Designing a minibinder for citrate lyase holo-[acyl-carrier protein] synthase

The target, citrate lyase holo-[acyl-carrier protein] synthase from Pseudomonadota: MKTKEVSLEEILAARDSRVERQQAALARWRLPLVSLTLVMPGPLKDSDTARFLLDEAIAEVDALCRDRGWVVRSFEAIRQPTGPEALYAVDTDAQTLKRALTGLEEQHALGRLWDMDVIDPVEGSLSRRSLGLESRRCLVCDEPGHACARSRAHPLPELMAAIKERVDGYRHRRAA

The starting binder, our first reference: QITADDILADLEEDEDYEYWRNEFAAFEREPNPTAREIFDFGESFLQFIEGLPPSRRRRILPKLRRFLARLARRAAR

Folding the sequences together gives this model.
Amino acid sequence: MKTKEVSLEEILAARDSRVERQQAALARWRLPLVSLTLVMPGPLKDSDTARFLLDEAIAEVDALCRDRGWVVRSFEAIRQPTGPEALYAVDTDAQTLKRALTGLEEQHALGRLWDMDVIDPVEGSLSRRSLGLESRRCLVCDEPGHACARSRAHPLPELMAAIKERVDGYRHRRAA
Amino acid sequence: QITADDILADLEEDEDYEYWRNEFAAFEREPNPTAREIFDFGESFLQFIEGLPPSRRRRILPKLRRFLARLARRAAR
């Protein structure tokens, strides 16, 4: 498998495409969306690890929707050099969806590596803060993620090692 | 040209503002930034603005794109 480092321009273009997909899905379904991306630092965004992480997130979101009886009206998986993504349209209340997905992010061993954004047709992107939920935590330490990024507390090799350790640990526990 | 101040005008004046003011100023002054330094800076700021209201992000992103392009041109010299 070929992996390629991406530029900031490619990341910005991918972000533009993501917004376009979201807008099209909102117009078509008029339902809350789940926009699934990864917390993956550095220019190597697409990898076997990244694909594994997204596939596991998809499996967990699918199981959650099934367990809650939420109908998924649309699903799209996107494979691209800027990293894998997925987009859902889910027939349930957006705030209920965001609370459940935040719980998944907080409780799952890989959850700090997932970014499960909920976009409401009327309210737009729902934040954790608007629902009284705590900020996303750093991959490496127990500080809020934005505070760690701002302080440059963890250089890229440290972040990549923490990701690998978390994924390897998860896979080992599953295999045992 | 898009300056650091143009981008900072869309940020709340809190501790995050002061941090980013210093970071943008440092890059404004740096005659020979490396491609790695520019990438790390841009990615870090992009992660930060994901937490801002969408209307503010929409105003920031075009300005950020132009600022980063200027840095990239400087690095290529």

All structures and binding outcomes here are computer predictions, not measurements.

Q: Binder Ile38, in helix 3, grazes target Leu8. Binder Arg65, in helix 4, forms salt bridges with target Glu9 and Asp16 and rests on Leu12. Is Ile38→Pro + Arg65→Ala positive, negative or null for predicted affinity?

A: Strongly negative, and no reliable binding pose emerges. Alanine cannot form salt bridges and proline tends to disrupt helices, so either could be responsible.

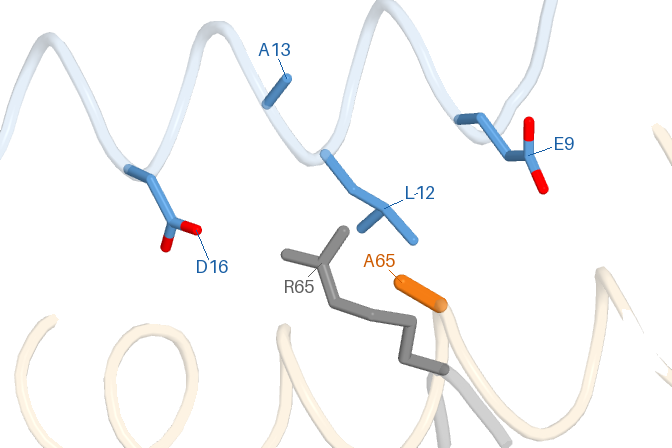
Arg65→Ala near target Glu9, Leu12, Ala13 and Asp16, with the old side chain gray, the new one orange and target residues blue. Throughout, dashed lines are the polar contacts of just the one model drawn; only those that persist from model to model count as bonds in the text.

Q: Binder Asp16, in helix 2, pairs with target Arg150. In helix 3, Gly42 and Gln47 brush target Leu8 and Ala149, respectively. How does Asp16→Leu + Gly42→Ala + Gln47→Asp alter modelled recognition?

A: Recognition worsens. Binder Ala42 meets target Leu8, and Asp47 pairs with target Arg15 and touches His146. However, Leu16 finds no lasting partner and the binder shifts. The lost salt bridge and the shift may outweigh the gains.

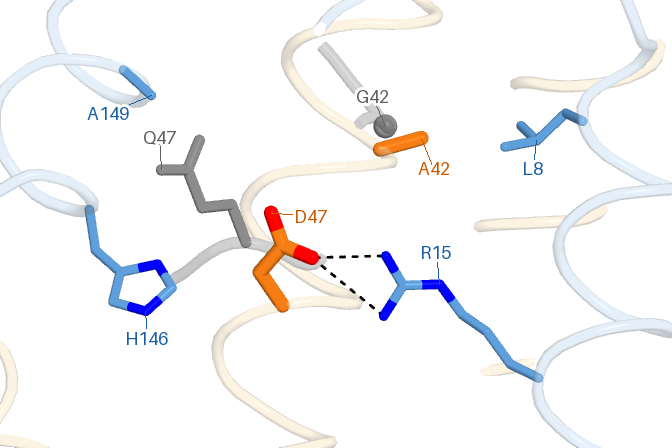
Gln47→Asp + Gly42→Ala with target Leu8, Arg15, His146 and Ala149.

Q: Binder Asp16 and Glu23, in helix 2, pair with target Arg150 and Arg152, while Arg57, in helix 4, sits near the like-charged target Arg15. Would Asp16→Gln + Glu23→Lys + Arg57→Phe be predicted to bind better or worse than the reference?

A: Neither; about the same. Both salt bridges go, but Gln16 still lies against target Arg150 and Phe57 against Arg15. Relief of charge repulsion may offset the losses.

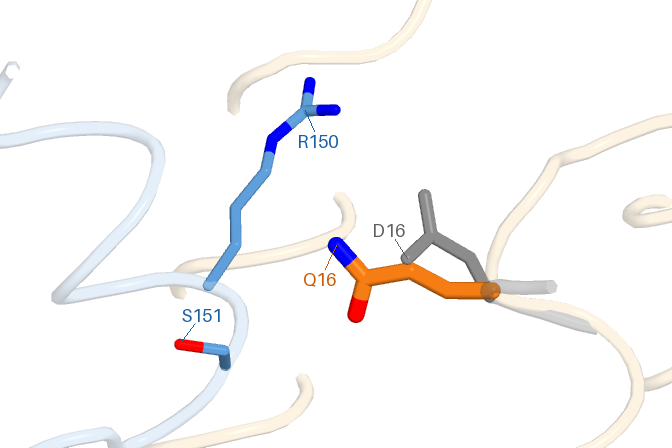
Asp16→Gln beside target Arg150 and Ser151, with the old binder overlaid on the new pose.

Q: Binder Tyr19, in helix 2, lies against target Arg150 and hydrogen-bonds to its backbone. Glu50, in helix 3, pairs with target Arg15, and Leu68, in helix 4, contacts target Leu8. Is Tyr19→Ala + Glu50→Val + Leu68→Asp a predicted improvement?

A: No, a large step backward, with no dependable pose. A ring and a salt bridge are removed while a charge is placed beside a hydrophobic residue, and any of these could hurt.

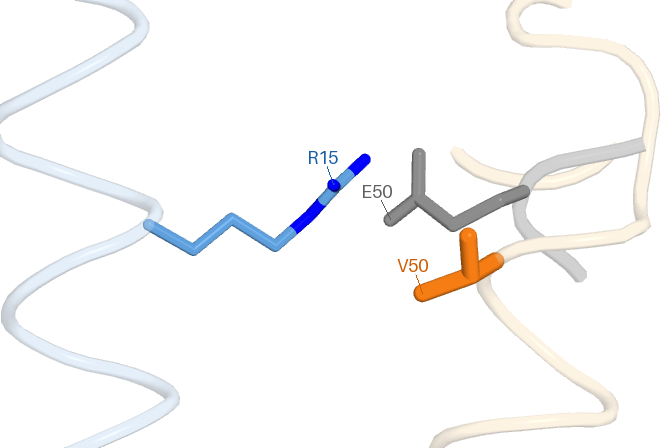
Glu50→Val near target Arg15, with the variant overlaid on the earlier pose.

Q: Binder Tyr19 contacts target Arg150 through its ring and a hydrogen bond, and Leu61, in helix 4, leans on target Arg15. What is the expected affinity change for Tyr19→Phe + Leu61→Ile?

A: None to speak of, so the reference stays. Phe19 keeps the ring contact, and Ile61 turns to target Leu12. The tyrosine's hydrogen bond seems dispensable.

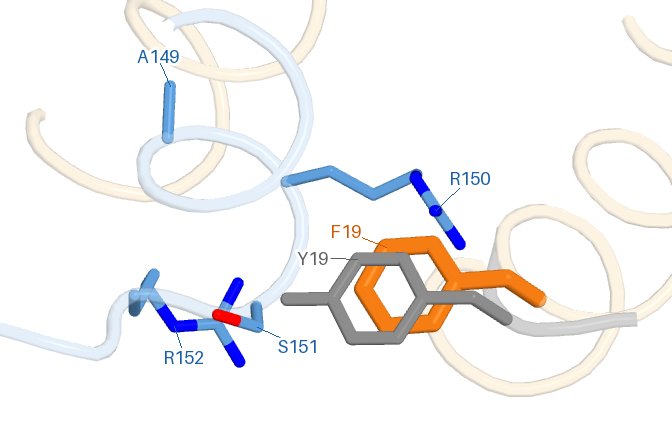
Tyr19→Phe beside target Ala149, Arg150, Ser151 and Arg152.

Q: Binder Phe48, in helix 3, has no consistent target contact. How would you rate Phe48→Asp for predicted affinity?

A: Negative. Asp48 only skims target His146 and Arg150, and binder Glu43 and Leu61 lose packing, though other contacts form. The phenylalanine may support the binder's own helix bundle, a job ill suited to a small charged residue.

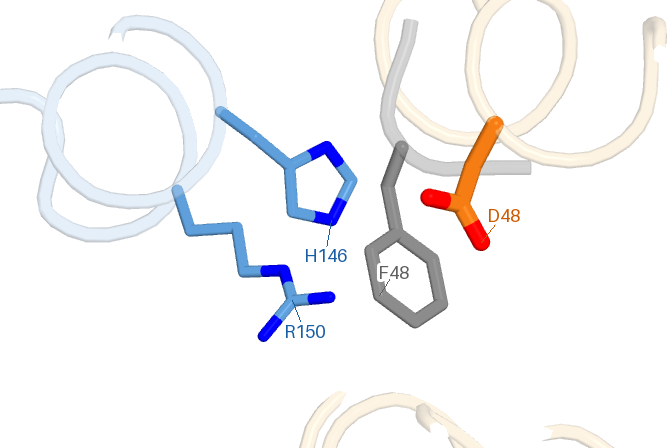
Phe48→Asp near target His146 and Arg150.

Q: Binder Tyr19 rests on target Arg150, Gly42 lies just by target Leu8, and Arg65 bridges target Glu9 and Asp16. What does Tyr19→Glu + Gly42→Leu + Arg65→Asn do to modelled recognition?

A: Recognition worsens greatly, and the binder finds no convincing pose. Losing the ring, crowding position 42 and removing the positive charge are all plausible causes.

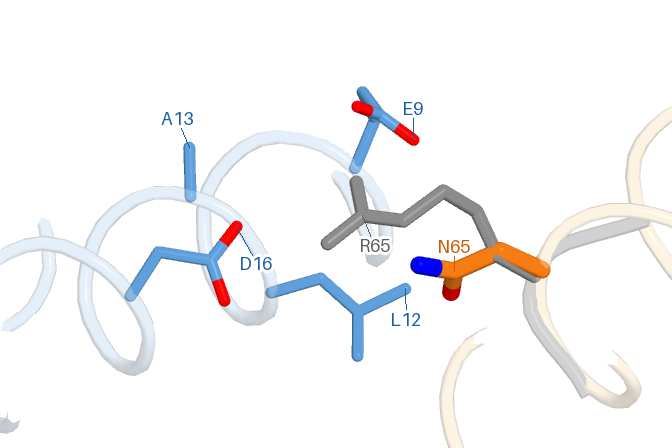
Arg65→Asn near target Glu9, Leu12, Ala13 and Asp16, with the variant overlaid on the earlier pose.

Q: Binder Leu52, in the loop between helices 3 and 4, makes no regular contact with the target. Should Leu52→Tyr bind better or worse?

A: Worse than the reference, by prediction. Tyr52 also stays clear of the target, so the contacts do not explain the result.

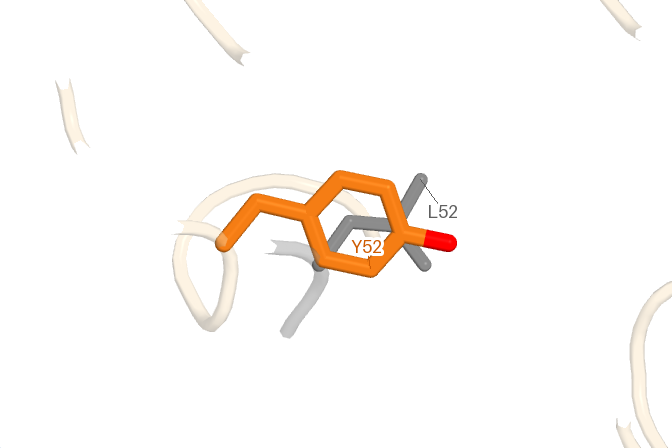
Leu52→Tyr, with no target residue close enough to draw.

Q: Binder Gly42 only just reaches target Leu8. Is Gly42→Ser predicted to improve on the reference?

A: No, a step backward. Ser42 presses on Leu8 and the binder shifts, trading packing at its Glu43 and Leu61 for other contacts. Since the alanine and leucine candidates also lost ground, there is probably little room here for a side chain.

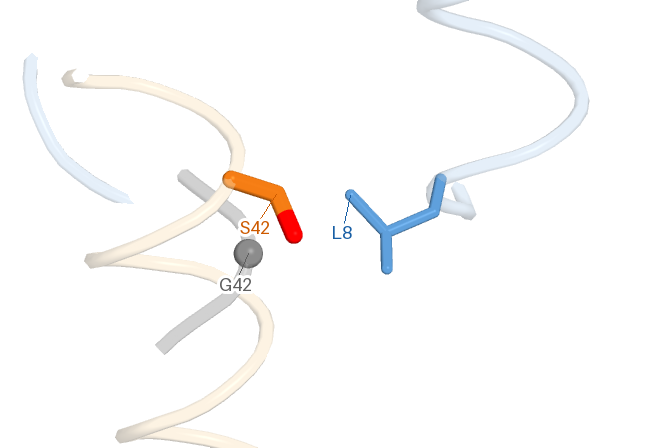
Gly42→Ser beside target Leu8.

Q: Binder Tyr19 sits on target Arg150, Gln47 grazes target Ala149, and Pro54, in helix 4, has no stable partner. What affinity change is expected from Tyr19→Phe + Gln47→Asp + Pro54→Leu?

A: A large increase, and this candidate becomes the reference. Phe19 stays on target Arg150, Asp47 forms a salt bridge with Arg15, and Leu54 covers Val19 and Gln23. Binder Leu46 also gains packing and a backbone hydrogen bond with target Arg15. The new charge pair and hydrophobic contact probably help, but no mutation is isolated, and Asp47 earlier appeared in a losing combination.

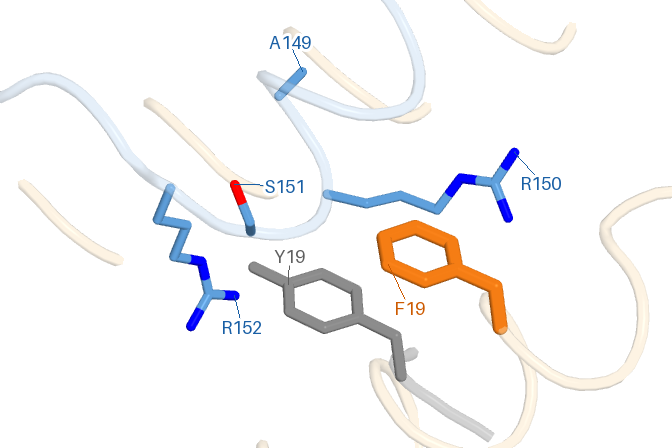
Tyr19→Phe with target Ala149, Arg150, Ser151 and Arg152.

Q: In the new reference, binder Leu61 makes only glancing contact with target Leu12 and Asp16. Is Leu61→Ile positive, negative or null for predicted affinity?

A: Positive, and it is carried forward. Ile61 settles against target Leu12, which its branching may let it reach more snugly. The same mutation brought no gain alongside Tyr19→Phe in the starting binder, so its value appears to depend on context.

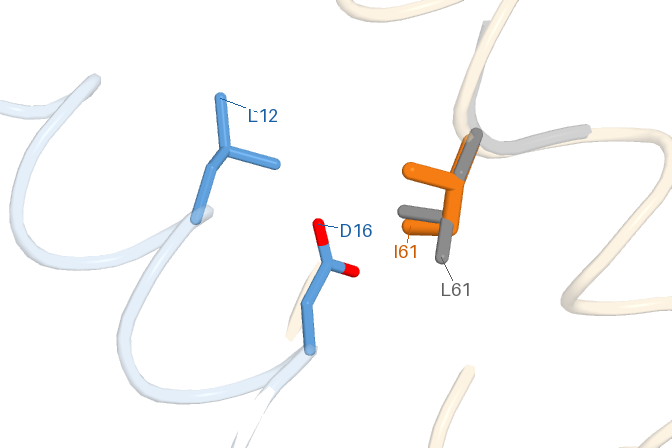
Leu61→Ile beside target Leu12 and Asp16.

Q: In binder helix 4, Ser55 has no persistent target contact and Leu68 touches target Leu8. How does Ser55→Glu + Leu68→Ile affect modelled recognition?

A: Recognition improves, and both mutations join the reference. Ile68 spans target Leu8 and Leu12, while Glu55 remains without a partner. Binder Ile61 leaves target Leu12 and Glu23 loses its salt bridge, but Glu43, Glu50 and Leu54 gain contacts. Wider coverage of the two leucines is a plausible reason, though Glu55 may contribute indirectly.

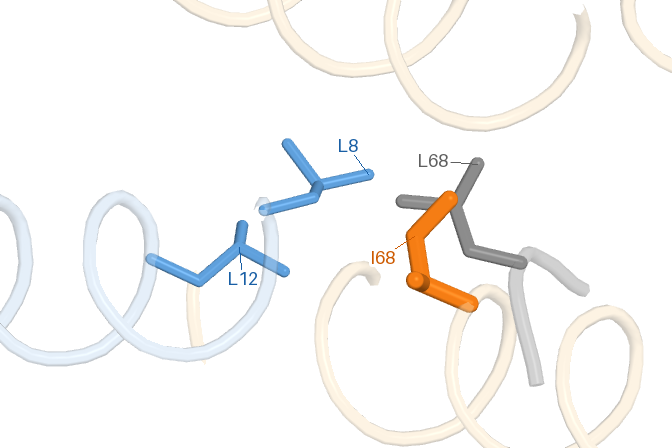
Leu68→Ile with target Leu8 and Leu12.

Q: Binder Arg36, in helix 3, brushes target Leu156. Glu50 pairs with target Arg15 and Arg18, near the like-charged Asp117, and Arg57 hydrogen-bonds to target Gln22. Would Arg36→Tyr + Glu50→Ile + Arg57→Leu be predicted to bind better or worse?

A: Far worse than the reference. Tyr36 lies on target Leu156 and Leu57 on Val19, but Ile50 makes only faint contacts. The added hydrophobic packing probably cannot replace two salt bridges and a hydrogen bond.

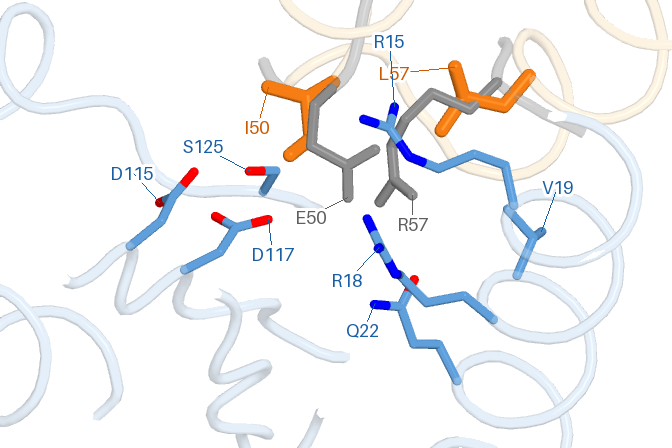
Glu50→Ile + Arg57→Leu among target Arg15, Arg18, Val19, Gln22, Asp115, Asp117 and Ser125.

Q: In binder helix 3, Ile38 and Asp40 lightly touch target Leu8 and Arg152, respectively, and Glu50 bridges target Arg15 and Arg18. Is Ile38→Pro + Asp40→Ser + Glu50→Lys a predicted improvement?

A: No, a large step backward. Pro38, Ser40 and Lys50 make only marginal contacts, the binder shifts, and its Leu54 leaves target Val19 and Gln22. Lysine should be unwelcome beside two arginines, but a proline within the helix could be equally to blame.

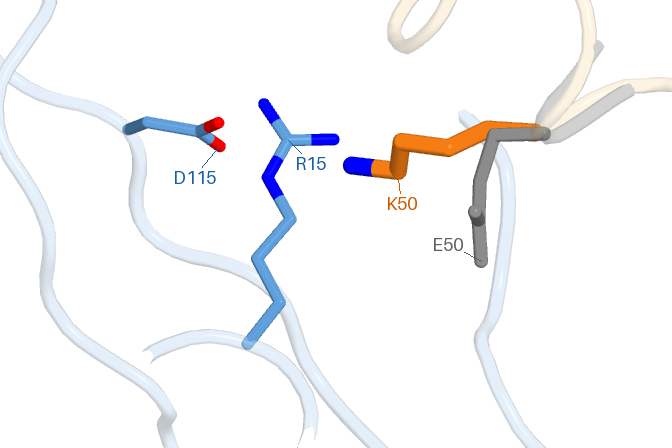
Glu50→Lys near target Arg15 and Asp115, with the old binder overlaid on the new pose.

Q: Binder Asp16 pairs with target Arg150, and loop residue Leu52 now skims target Ser125. What is the expected affinity change for Asp16→Lys + Leu52→Asn?

A: A decrease. Lys16 gives up the salt bridge and hardly reaches target His146, while Asn52 still skims Ser125. Charge reversal may be the cause, although replacing Leu52 alone was also unfavorable earlier.

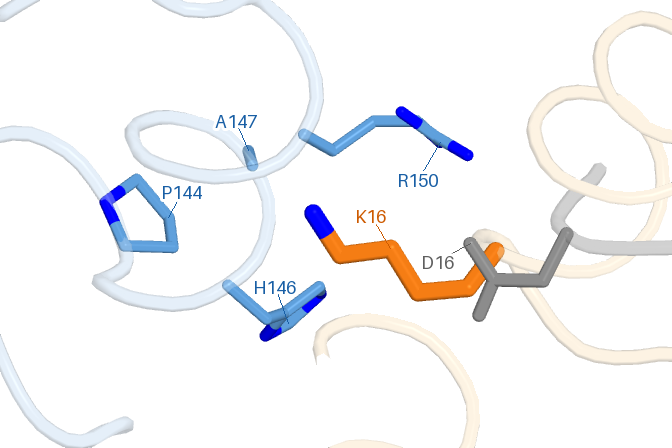
Asp16→Lys near target Pro144, His146, Ala147 and Arg150.

The best design carries Tyr19→Phe + Gln47→Asp + Pro54→Leu + Ser55→Glu + Leu61→Ile + Leu68→Ile. It is predicted to bind far better than the starting binder, with a confidently modelled interface.

Its sequence: QITADDILADLEEDEDYEFWRNEFAAFEREPNPTAREIFDFGESFLDFIEGLPLERRRRIIPKLRRFIARLARRAAR

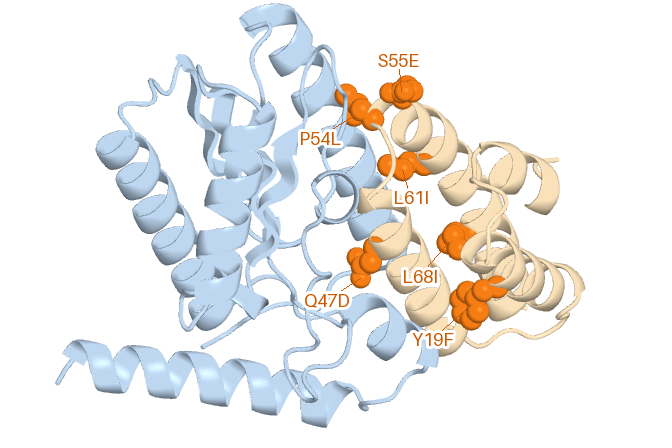
The whole final complex, with the target pale blue, the binder pale orange and side chains that differ from the start as orange spheres.

The predictions favor hydrophobic cover along the target helix running from Leu8 to Gln23. Binder Phe39, Leu46, Leu64 and Ile68 cover target Leu8, Ile11 and Leu12, Ile61 lies against Arg15 and Asp16, and Leu54 reaches Val19, Gln22 and Gln23. An aromatic ring at binder position 19 suits target Arg150.

They also favor complementary charges: acidic binder residues at 47 and 50 for target Arg15 and Arg18, at 16 for Arg150 and at 43 for Lys45, with binder Arg65 facing target Glu9 and Asp16. Binder Arg57 and Arg58 add hydrogen bonds to target Gln22 and Gln23. Several of these positions were never varied, so their support comes from modelled contacts alone.

Single mutations argue for keeping binder Gly42, Phe48 and Leu52, even though they hardly touch the target at the start. Combined mutations suggest, less firmly, avoiding proline at binder position 38, a charge at 68, lysine at 16, and the loss of Glu50, Arg65 or the ring at 19.